Substitutions in a nanobody against a HicA family toxin

The target is a type II toxin-antitoxin system HicA family toxin from Hyphomicrobiales: MAGKVPLLEQMRRNPRADWTIDDIARLCTEHQIELETPSRGSHYKAISPHIAGHLTIPAARPIKTPYIRSLVMMIDVHLELRRQASLGD

The starting binder is this nanobody, numbered sequentially along its chain: EVQLLESGGGEVQPGGSLRLSCAASGFTISDNPMSWYRQAPGKQREWVSTIFDADNNIYAESVKGRFTISRDNAKNTLYLQMSSLRAEDTAVYYCATIKYGSPRLTASYVDYWGQGTLVTVKP

Predicted complex (target, then binder):
Amino acid sequence: MAGKVPLLEQMRRNPRADWTIDDIARLCTEHQIELETPSRGSHYKAISPHIAGHLTIPAARPIKTPYIRSLVMMIDVHLELRRQASLGD
Amino acid sequence: EVQLLESGGGEVQPGGSLRLSCAASGFTISDNPMSWYRQAPGKQREWVSTIFDADNNIYAESVKGRFTISRDNAKNTLYLQMSSLRAEDTAVYYCATIKYGSPRLTASYVDYWGQGTLVTVKP
Repeated sequence: MAGKVPLLEQMRRNPRADWTIDDIARLCTEHQIELETPSRGSHYKAISPHIAGHLTIPAARPIKTPYIRSLVMMIDVHLELRRQASLGD
Repeated sequence: EVQLLESGGGEVQPGGSLRLSCAASGFTISDNPMSWYRQAPGKQREWVSTIFDADNNIYAESVKGRFTISRDNAKNTLYLQMSSLRAEDTAVYYCATIKYGSPRLTASYVDYWGQGTLVTVKP
């Protein structure tokens, strides 16, 4: 029962790949992160229910490597906060 | 060598304010995400806030609207402005960074810690 490398790990291992906004949307959905679409332009907002604030992602092609890295780190924080909440305190 | 040195801690009355500083050397803070964590007596170290390369900022819900993370790139210094302080904010505060390109990047998102600065909010 071999599983695929999770998308989060793919982005963590290779943030320089040609990631698209569709990839980002898929990752956000997998981890229950809201991805707010812009009314115009290409600046999306990633929003966690466990985090105050948001991450702005300029998604005009190509999506710059630092934003992929920032998204991965935000999701790492989000997942850790969920884990801590499930363990109490 | 990367060094992070926190300062600005002290004793304060409830409702008071403090500004913490973290002087960085051995790397450029504008090129790296920077974080604040805190550890209260008898508790696990907990995340407080992160500032990213694009000046995106995120906060723990417990400090929302009371704490502001910022940096001064000319001084290579990270700040945490704390206001409306409460007894539960009493902790040792640490600054931290993730160094991209670390061979263990996938194992940890925090590469370096400071020594910490104590904030005490009197009951």

All the structures and outcomes here are predictions from a model, and none has been checked by experiment.

1. With the starting nanobody as our reference, we change Asp53 to Glu in CDR2, and predicted binding is essentially unchanged. The aspartate has no steady partner, whereas glutamate, one carbon longer, rests against the target's Pro66 and forms a salt bridge with its Arg69. These contacts look attractive but bring no clear benefit here, so we keep the reference.

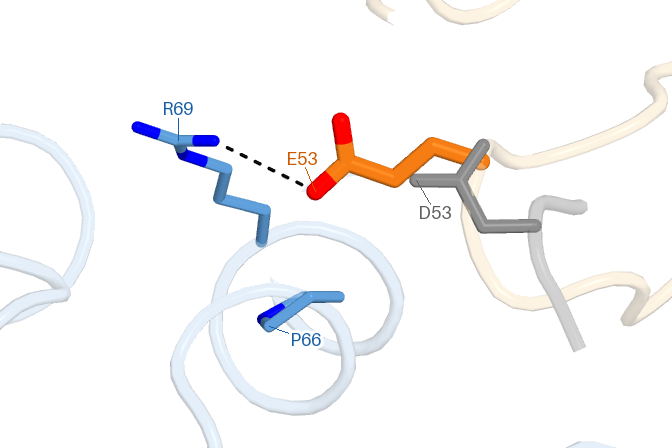
Asp53 to Glu beside target Pro66 and Arg69, with the old side chain in gray, the new one in orange and target residues in blue. Only one of the repeated predictions is pictured each time, with dashes for its possible hydrogen bonds; some don't hold up in repeat predictions, and the text doesn't count them.

2. This design combines Ile58 to Asn in CDR2 with Tyr100 to His in CDR3. Predicted affinity falls sharply. In the reference, Ile58 lies against the target's Ile51 and Tyr100 against its Arg69; with both substituted, the model cannot place the nanobody reliably. Putting a polar amide into a hydrophobic contact is a plausible cause, but the smaller ring at 100 may share the blame. Neither substitution is kept.

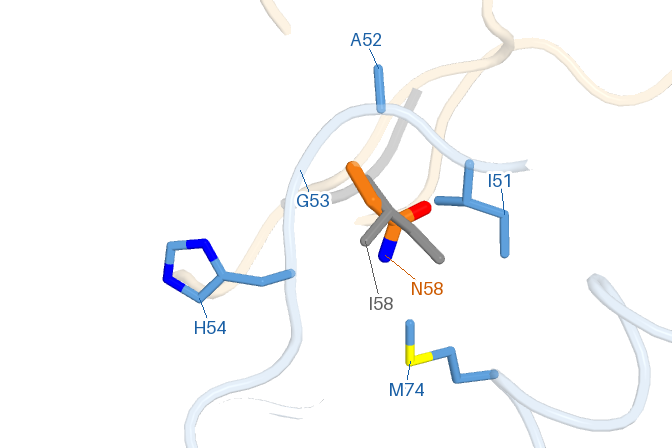
Ile58 to Asn, laid onto the reference pose, with target Ile51, Ala52, Gly53, His54 and Met74.

3. Now we take Ala54 to Leu and Asn56 to Gln, both in CDR2, and predicted affinity increases. Alanine has no lasting contact, while leucine reaches the target's Pro66 and Tyr67, whose rings suit a hydrophobic neighbor. Glutamine, like asparagine, sits against target Leu55 and Thr56 and hydrogen-bonds to the Thr56 backbone, though asparagine's additional bond to that residue is lost. The leucine's packing may supply the gain, but we cannot separate the two substitutions. This design becomes the reference.

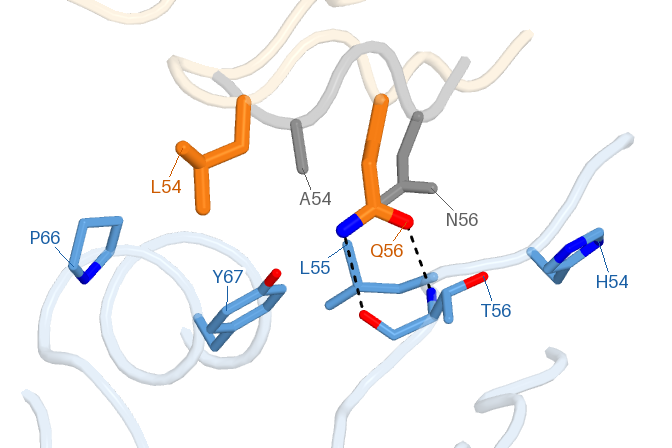
Asn56 to Gln and Ala54 to Leu, with target His54, Leu55, Thr56, Pro66 and Tyr67.

4. Between those positions, we change the binder's Asp55 to Gly. The modelled interface improves. Neither residue holds a steady contact with the target, so contacts do not explain the result. Glycine permits backbone angles that other residues find costly, and it may help the loop turn. We carry it forward in the new reference.

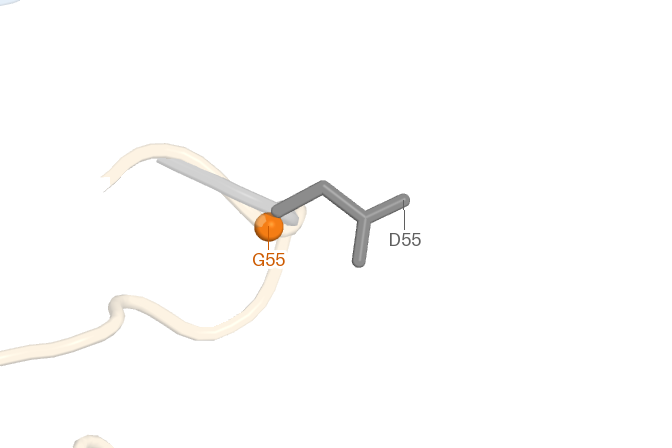
Asp55 to Gly, with no target residue near enough to draw.

5. With Gln56 to His and Tyr59 to Asp in CDR2, predicted binding is greatly reduced. Histidine still touches target Leu55 and Thr56 but lacks the hydrogen bond to the Thr56 backbone. Position 59 keeps its main-chain bond to target Ala52, which needs no particular side chain, and the binder's Ile58 picks up target Met74. The cost could lie in the lost bond or in exchanging an aromatic ring for a charge. The reference stands.

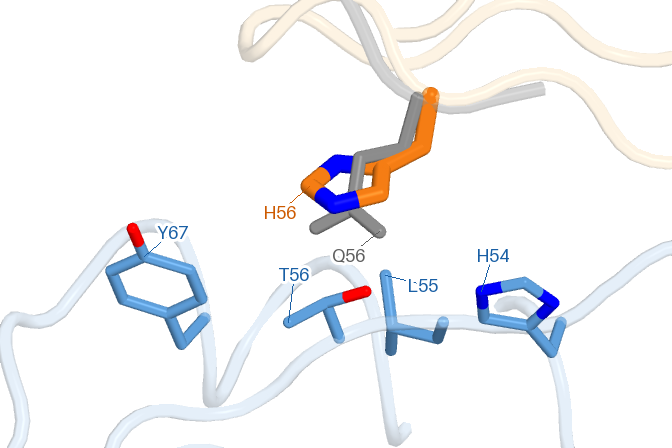
Gln56 to His, with target His54, Leu55, Thr56 and Tyr67.

6. Changing Tyr100 to Phe in CDR3 leaves predicted affinity about level. The ring still lies against the target's Arg69 and now meets its Met73 as well. This suggests that the tyrosine hydroxyl contributes little and that either ring can cover the arginine's long side chain. We stay with tyrosine.

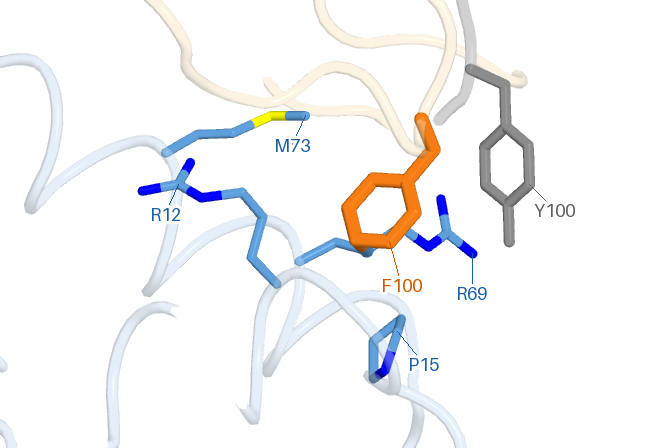
Tyr100 to Phe, with target Arg12, Pro15, Arg69 and Met73.

7. Here we pair Asn57 to Leu in CDR2 with Arg104 to Lys in CDR3. By the model, the design is about as likely to bind as the reference. Asn57 only grazes target His54, and leucine merely brushes that residue and its neighbor Gly53. Arg104 forms a salt bridge with target Glu9 but also presses against the like-charged Arg12 of the target, while lysine has no settled contact. Losing an attraction and a repulsion together may roughly cancel out. Neither substitution goes forward.

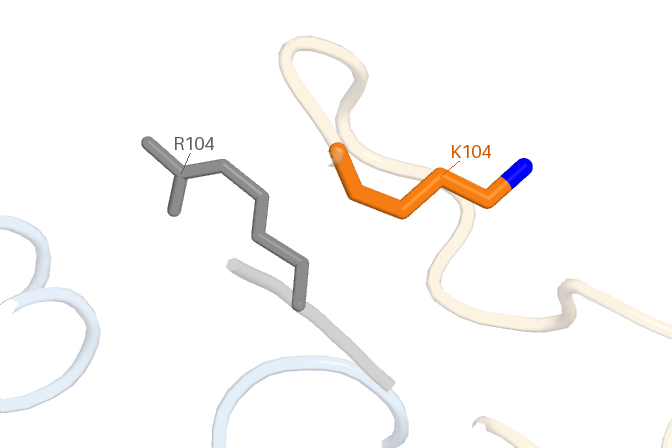
Arg104 to Lys, with the old binder laid onto the new pose and no target residue near enough to draw.

8. We return Gln56 to Asn in CDR2 and change Leu105 to Phe in CDR3, and the modelled interface deteriorates badly. The shorter amide keeps target Leu55 but loses both packing and hydrogen bonding with Thr56. Leu105 touches target Met73 and bonds through its backbone to target Asp76; phenylalanine gives these up and leans on the target's Arg12. Asparagine does reach Thr56 in the starting design, so its length alone is unlikely to be the whole explanation. Both substitutions are dropped.

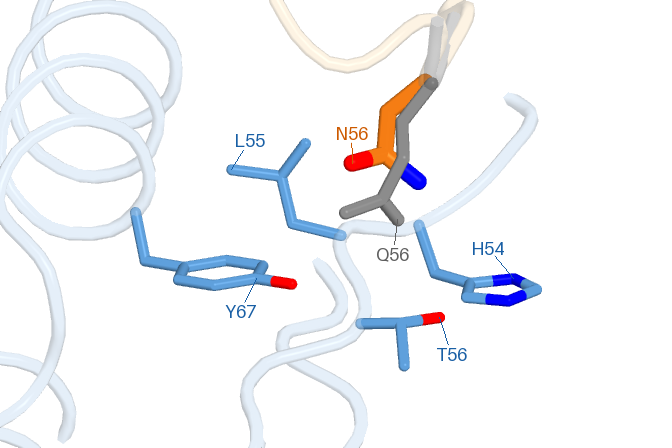
Gln56 to Asn, with target His54, Leu55, Thr56 and Tyr67.

9. When we take Leu54 to Phe in CDR2, predicted affinity decreases. Both side chains meet the target's Pro66 and Tyr67, so the contacts offer no explanation. Perhaps branched leucine fits against this helix more comfortably than a larger, flat ring does. Leucine stays.

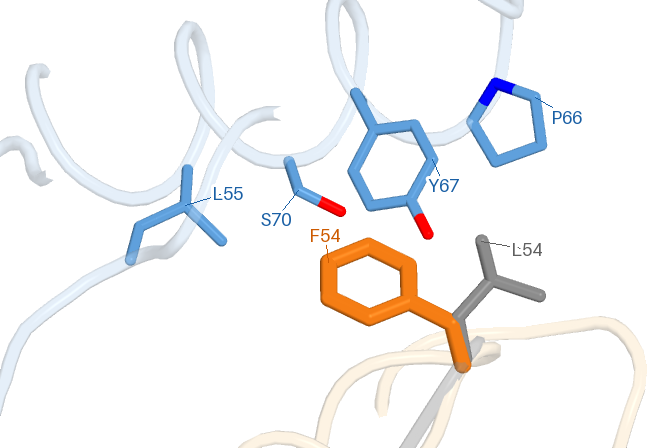
Leu54 to Phe, with target Leu55, Pro66, Tyr67 and Ser70.

10. Next comes Phe52 to Gln in CDR2, and predicted affinity falls steeply. The phenyl ring spans the target's Leu55, on a strand, and its Ser70 and Met74, on a helix. Glutamine touches only the helix, at Ser70 and Met73. A flexible, polar side chain is probably a poor filler for this largely hydrophobic space, and the reference keeps its phenylalanine.

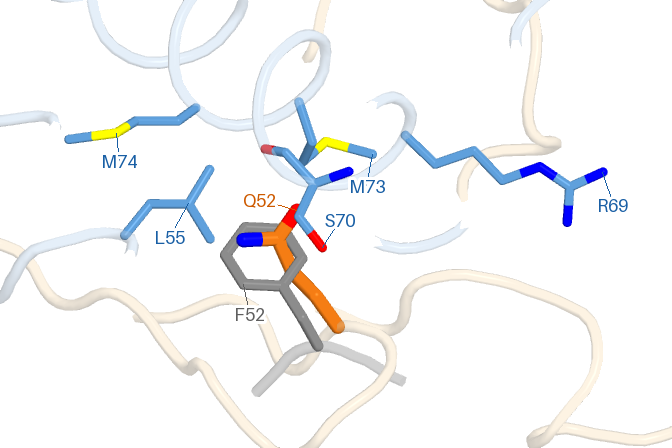
Phe52 to Gln, with target Leu55, Arg69, Ser70, Met73 and Met74.

11. This design carries Gln56 to Tyr in CDR2 and Tyr100 to Trp in CDR3. It is far less likely to bind, by the model. Tyr56 preserves glutamine's contacts and adds target Tyr67, while Trp100 spreads beyond target Arg69 onto Arg12, Pro15, Val72 and Met73. However, the nanobody shifts on the target, and its Phe52 loses target Leu55. The added bulk at one or both positions may lever the binder out of a better fit, so broader contact need not mean a better interface. We keep the reference.

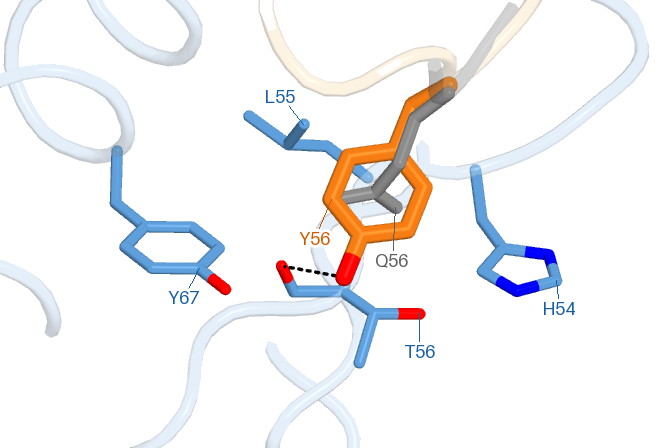
Gln56 to Tyr, with target His54, Leu55, Thr56 and Tyr67.

12. After Thr106 to Arg in CDR3, predicted binding is much the same. Threonine only skims the target's Asp76, and arginine finds no stable partner despite that nearby negative charge. The binder's Tyr109 comes to rest on Asp76 instead. Position 106 appears peripheral, and the substitution is not retained.

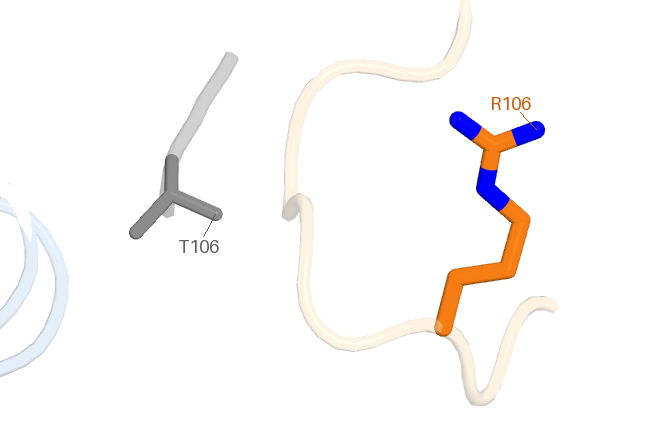
Thr106 to Arg, with the old binder laid onto the new pose and no target residue near enough to draw.

13. We now combine Gln56 to His in CDR2 with Leu105 to Met in CDR3, and predicted binding is reduced. This time histidine keeps the hydrogen bond to the target's Thr56 backbone, along with the packing on Leu55 and Thr56. Methionine loses leucine's hold on target Met73 and Asp76, while the binder's Ile58 gains target Gly53. The loss is milder than in design 5, which fits a useful role for the Thr56 bond, although the accompanying substitutions differ. The reference is retained.

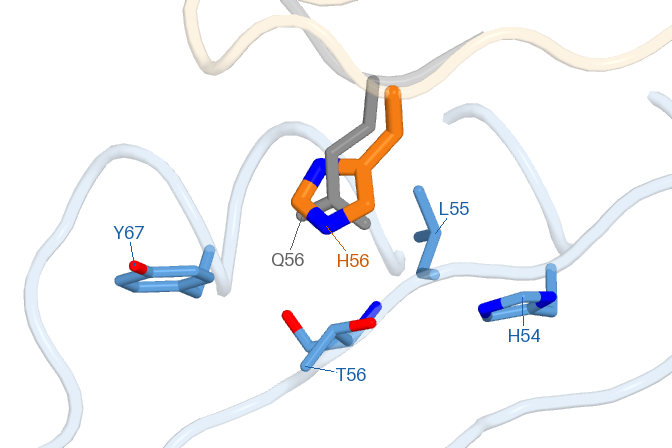
Gln56 to His, with target His54, Leu55, Thr56 and Tyr67.

14. We make Asp53 to Glu on the current reference, and predicted affinity rises. Here the aspartate already forms a salt bridge with target Arg69; glutamate preserves it and adds packing against target Pro66. Those are the same contacts glutamate makes in design 1, where the outcome is neutral. The difference is that Leu54, Gly55 and Gln56 now follow it in CDR2, and they may position it more favorably. This design becomes the reference.

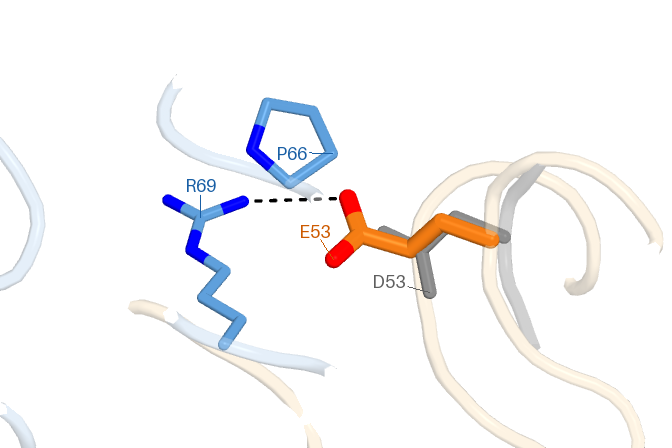
Asp53 to Glu, with target Pro66 and Arg69.

15. With Phe52 to Trp in CDR2, the modelled interface deteriorates severely. Tryptophan holds on to Ser70, Met73 and Met74 of the target's helix but loses Leu55 on its strand, as glutamine does in design 10. Being aromatic is apparently not enough: phenylalanine seems to have the size and shape to touch both surfaces. It remains in place.

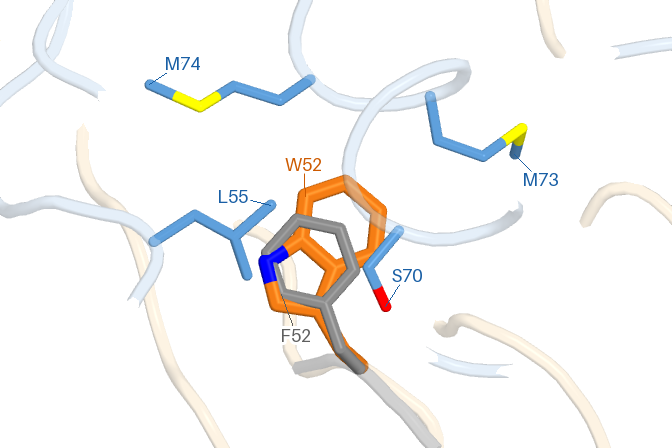
Phe52 to Trp, with target Leu55, Ser70, Met73 and Met74.

16. We change Ile58 to Phe in CDR2, and predicted affinity decreases greatly. Isoleucine rests on target Ile51, and the ring extends that contact to His54, Leu55 and Met74. Elsewhere the binder's Tyr100 gains target Met73, but its Phe52 loses target Leu55 and its Glu61 loses target Ala52. The new ring may be competing with Phe52 for the same surface. We keep isoleucine.

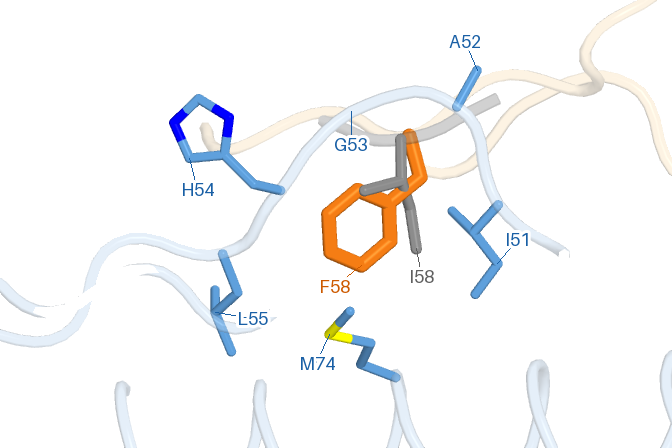
Ile58 to Phe, with target Ile51, Ala52, Gly53, His54, Leu55 and Met74.

17. At the same position, Ile58 to Tyr makes the design much less likely to bind, by the model. Where isoleucine sits against target Ile51, the tyrosine design yields no trustworthy arrangement, so we have no new contacts to read. Taken with the phenylalanine result, this suggests there is too little room for an aromatic ring. The reference stands.

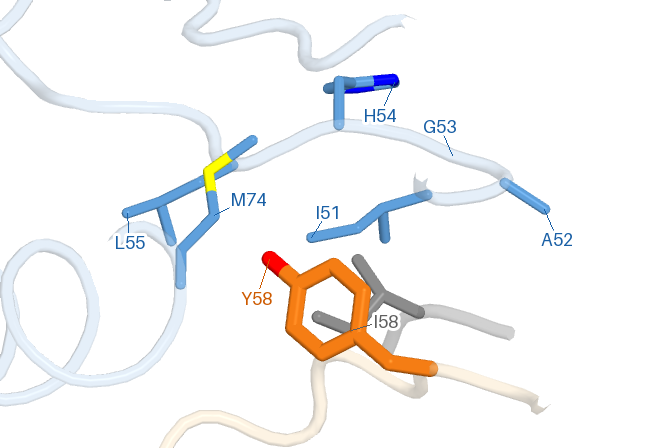
Ile58 to Tyr, with target Ile51, Ala52, Gly53, His54, Leu55 and Met74.

The best design overall is design 14, which carries Asp53 to Glu, Ala54 to Leu, Asp55 to Gly and Asn56 to Gln. Its predicted binding is greatly improved over the start, and its interface is modelled with confidence. Its sequence is: EVQLLESGGGEVQPGGSLRLSCAASGFTISDNPMSWYRQAPGKQREWVSTIFELGQNIYAESVKGRFTISRDNAKNTLYLQMSSLRAEDTAVYYCATIKYGSPRLTASYVDYWGQGTLVTVKP

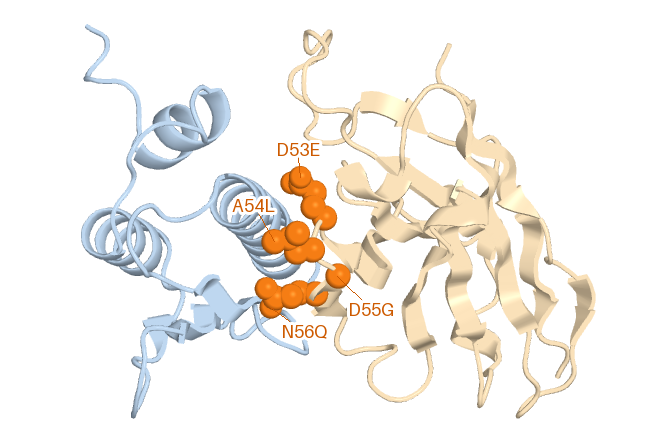
The whole final complex, with the target in pale blue, the binder in pale orange and the side chains that differ from the start as orange spheres.

So what does this target want from a binder? The predictions favor a CDR2 that joins the target's strand to its neighboring helix. That means phenylalanine at 52, between target Leu55 and the helical Ser70, Met73 and Met74, and isoleucine at 58, against target Ile51. Between them, they favor a combination: glutamate at 53 for target Arg69 and Pro66, leucine at 54 for target Pro66 and Tyr67, glycine at 55, and glutamine at 56 for the target's Thr56 backbone.

Around this core, the binder's Tyr59 bonds to target Ala52 through its main chain, and framework Glu61 and Lys64 touch the same residue. Binder Trp47 covers target Ile51, Val77 and Leu81, Pro33 meets target Met73, and Tyr109 meets target Arg12 and Asp76, although no design tests these in isolation. At binder position 100, tyrosine and phenylalanine serve about equally against target Arg69, and positions 57, 104 and 106 tolerate the substitutions tried.

The predictions argue against glutamine or tryptophan at binder position 52, phenylalanine at 54, and phenylalanine or tyrosine at 58. Replacing Gln56 or Leu105 also fares poorly, though only paired substitutions speak to that. Above all, they favor keeping the binder's Phe52 against the target's Leu55: every design seen to lose that contact has much lower predicted affinity, whatever it gains elsewhere.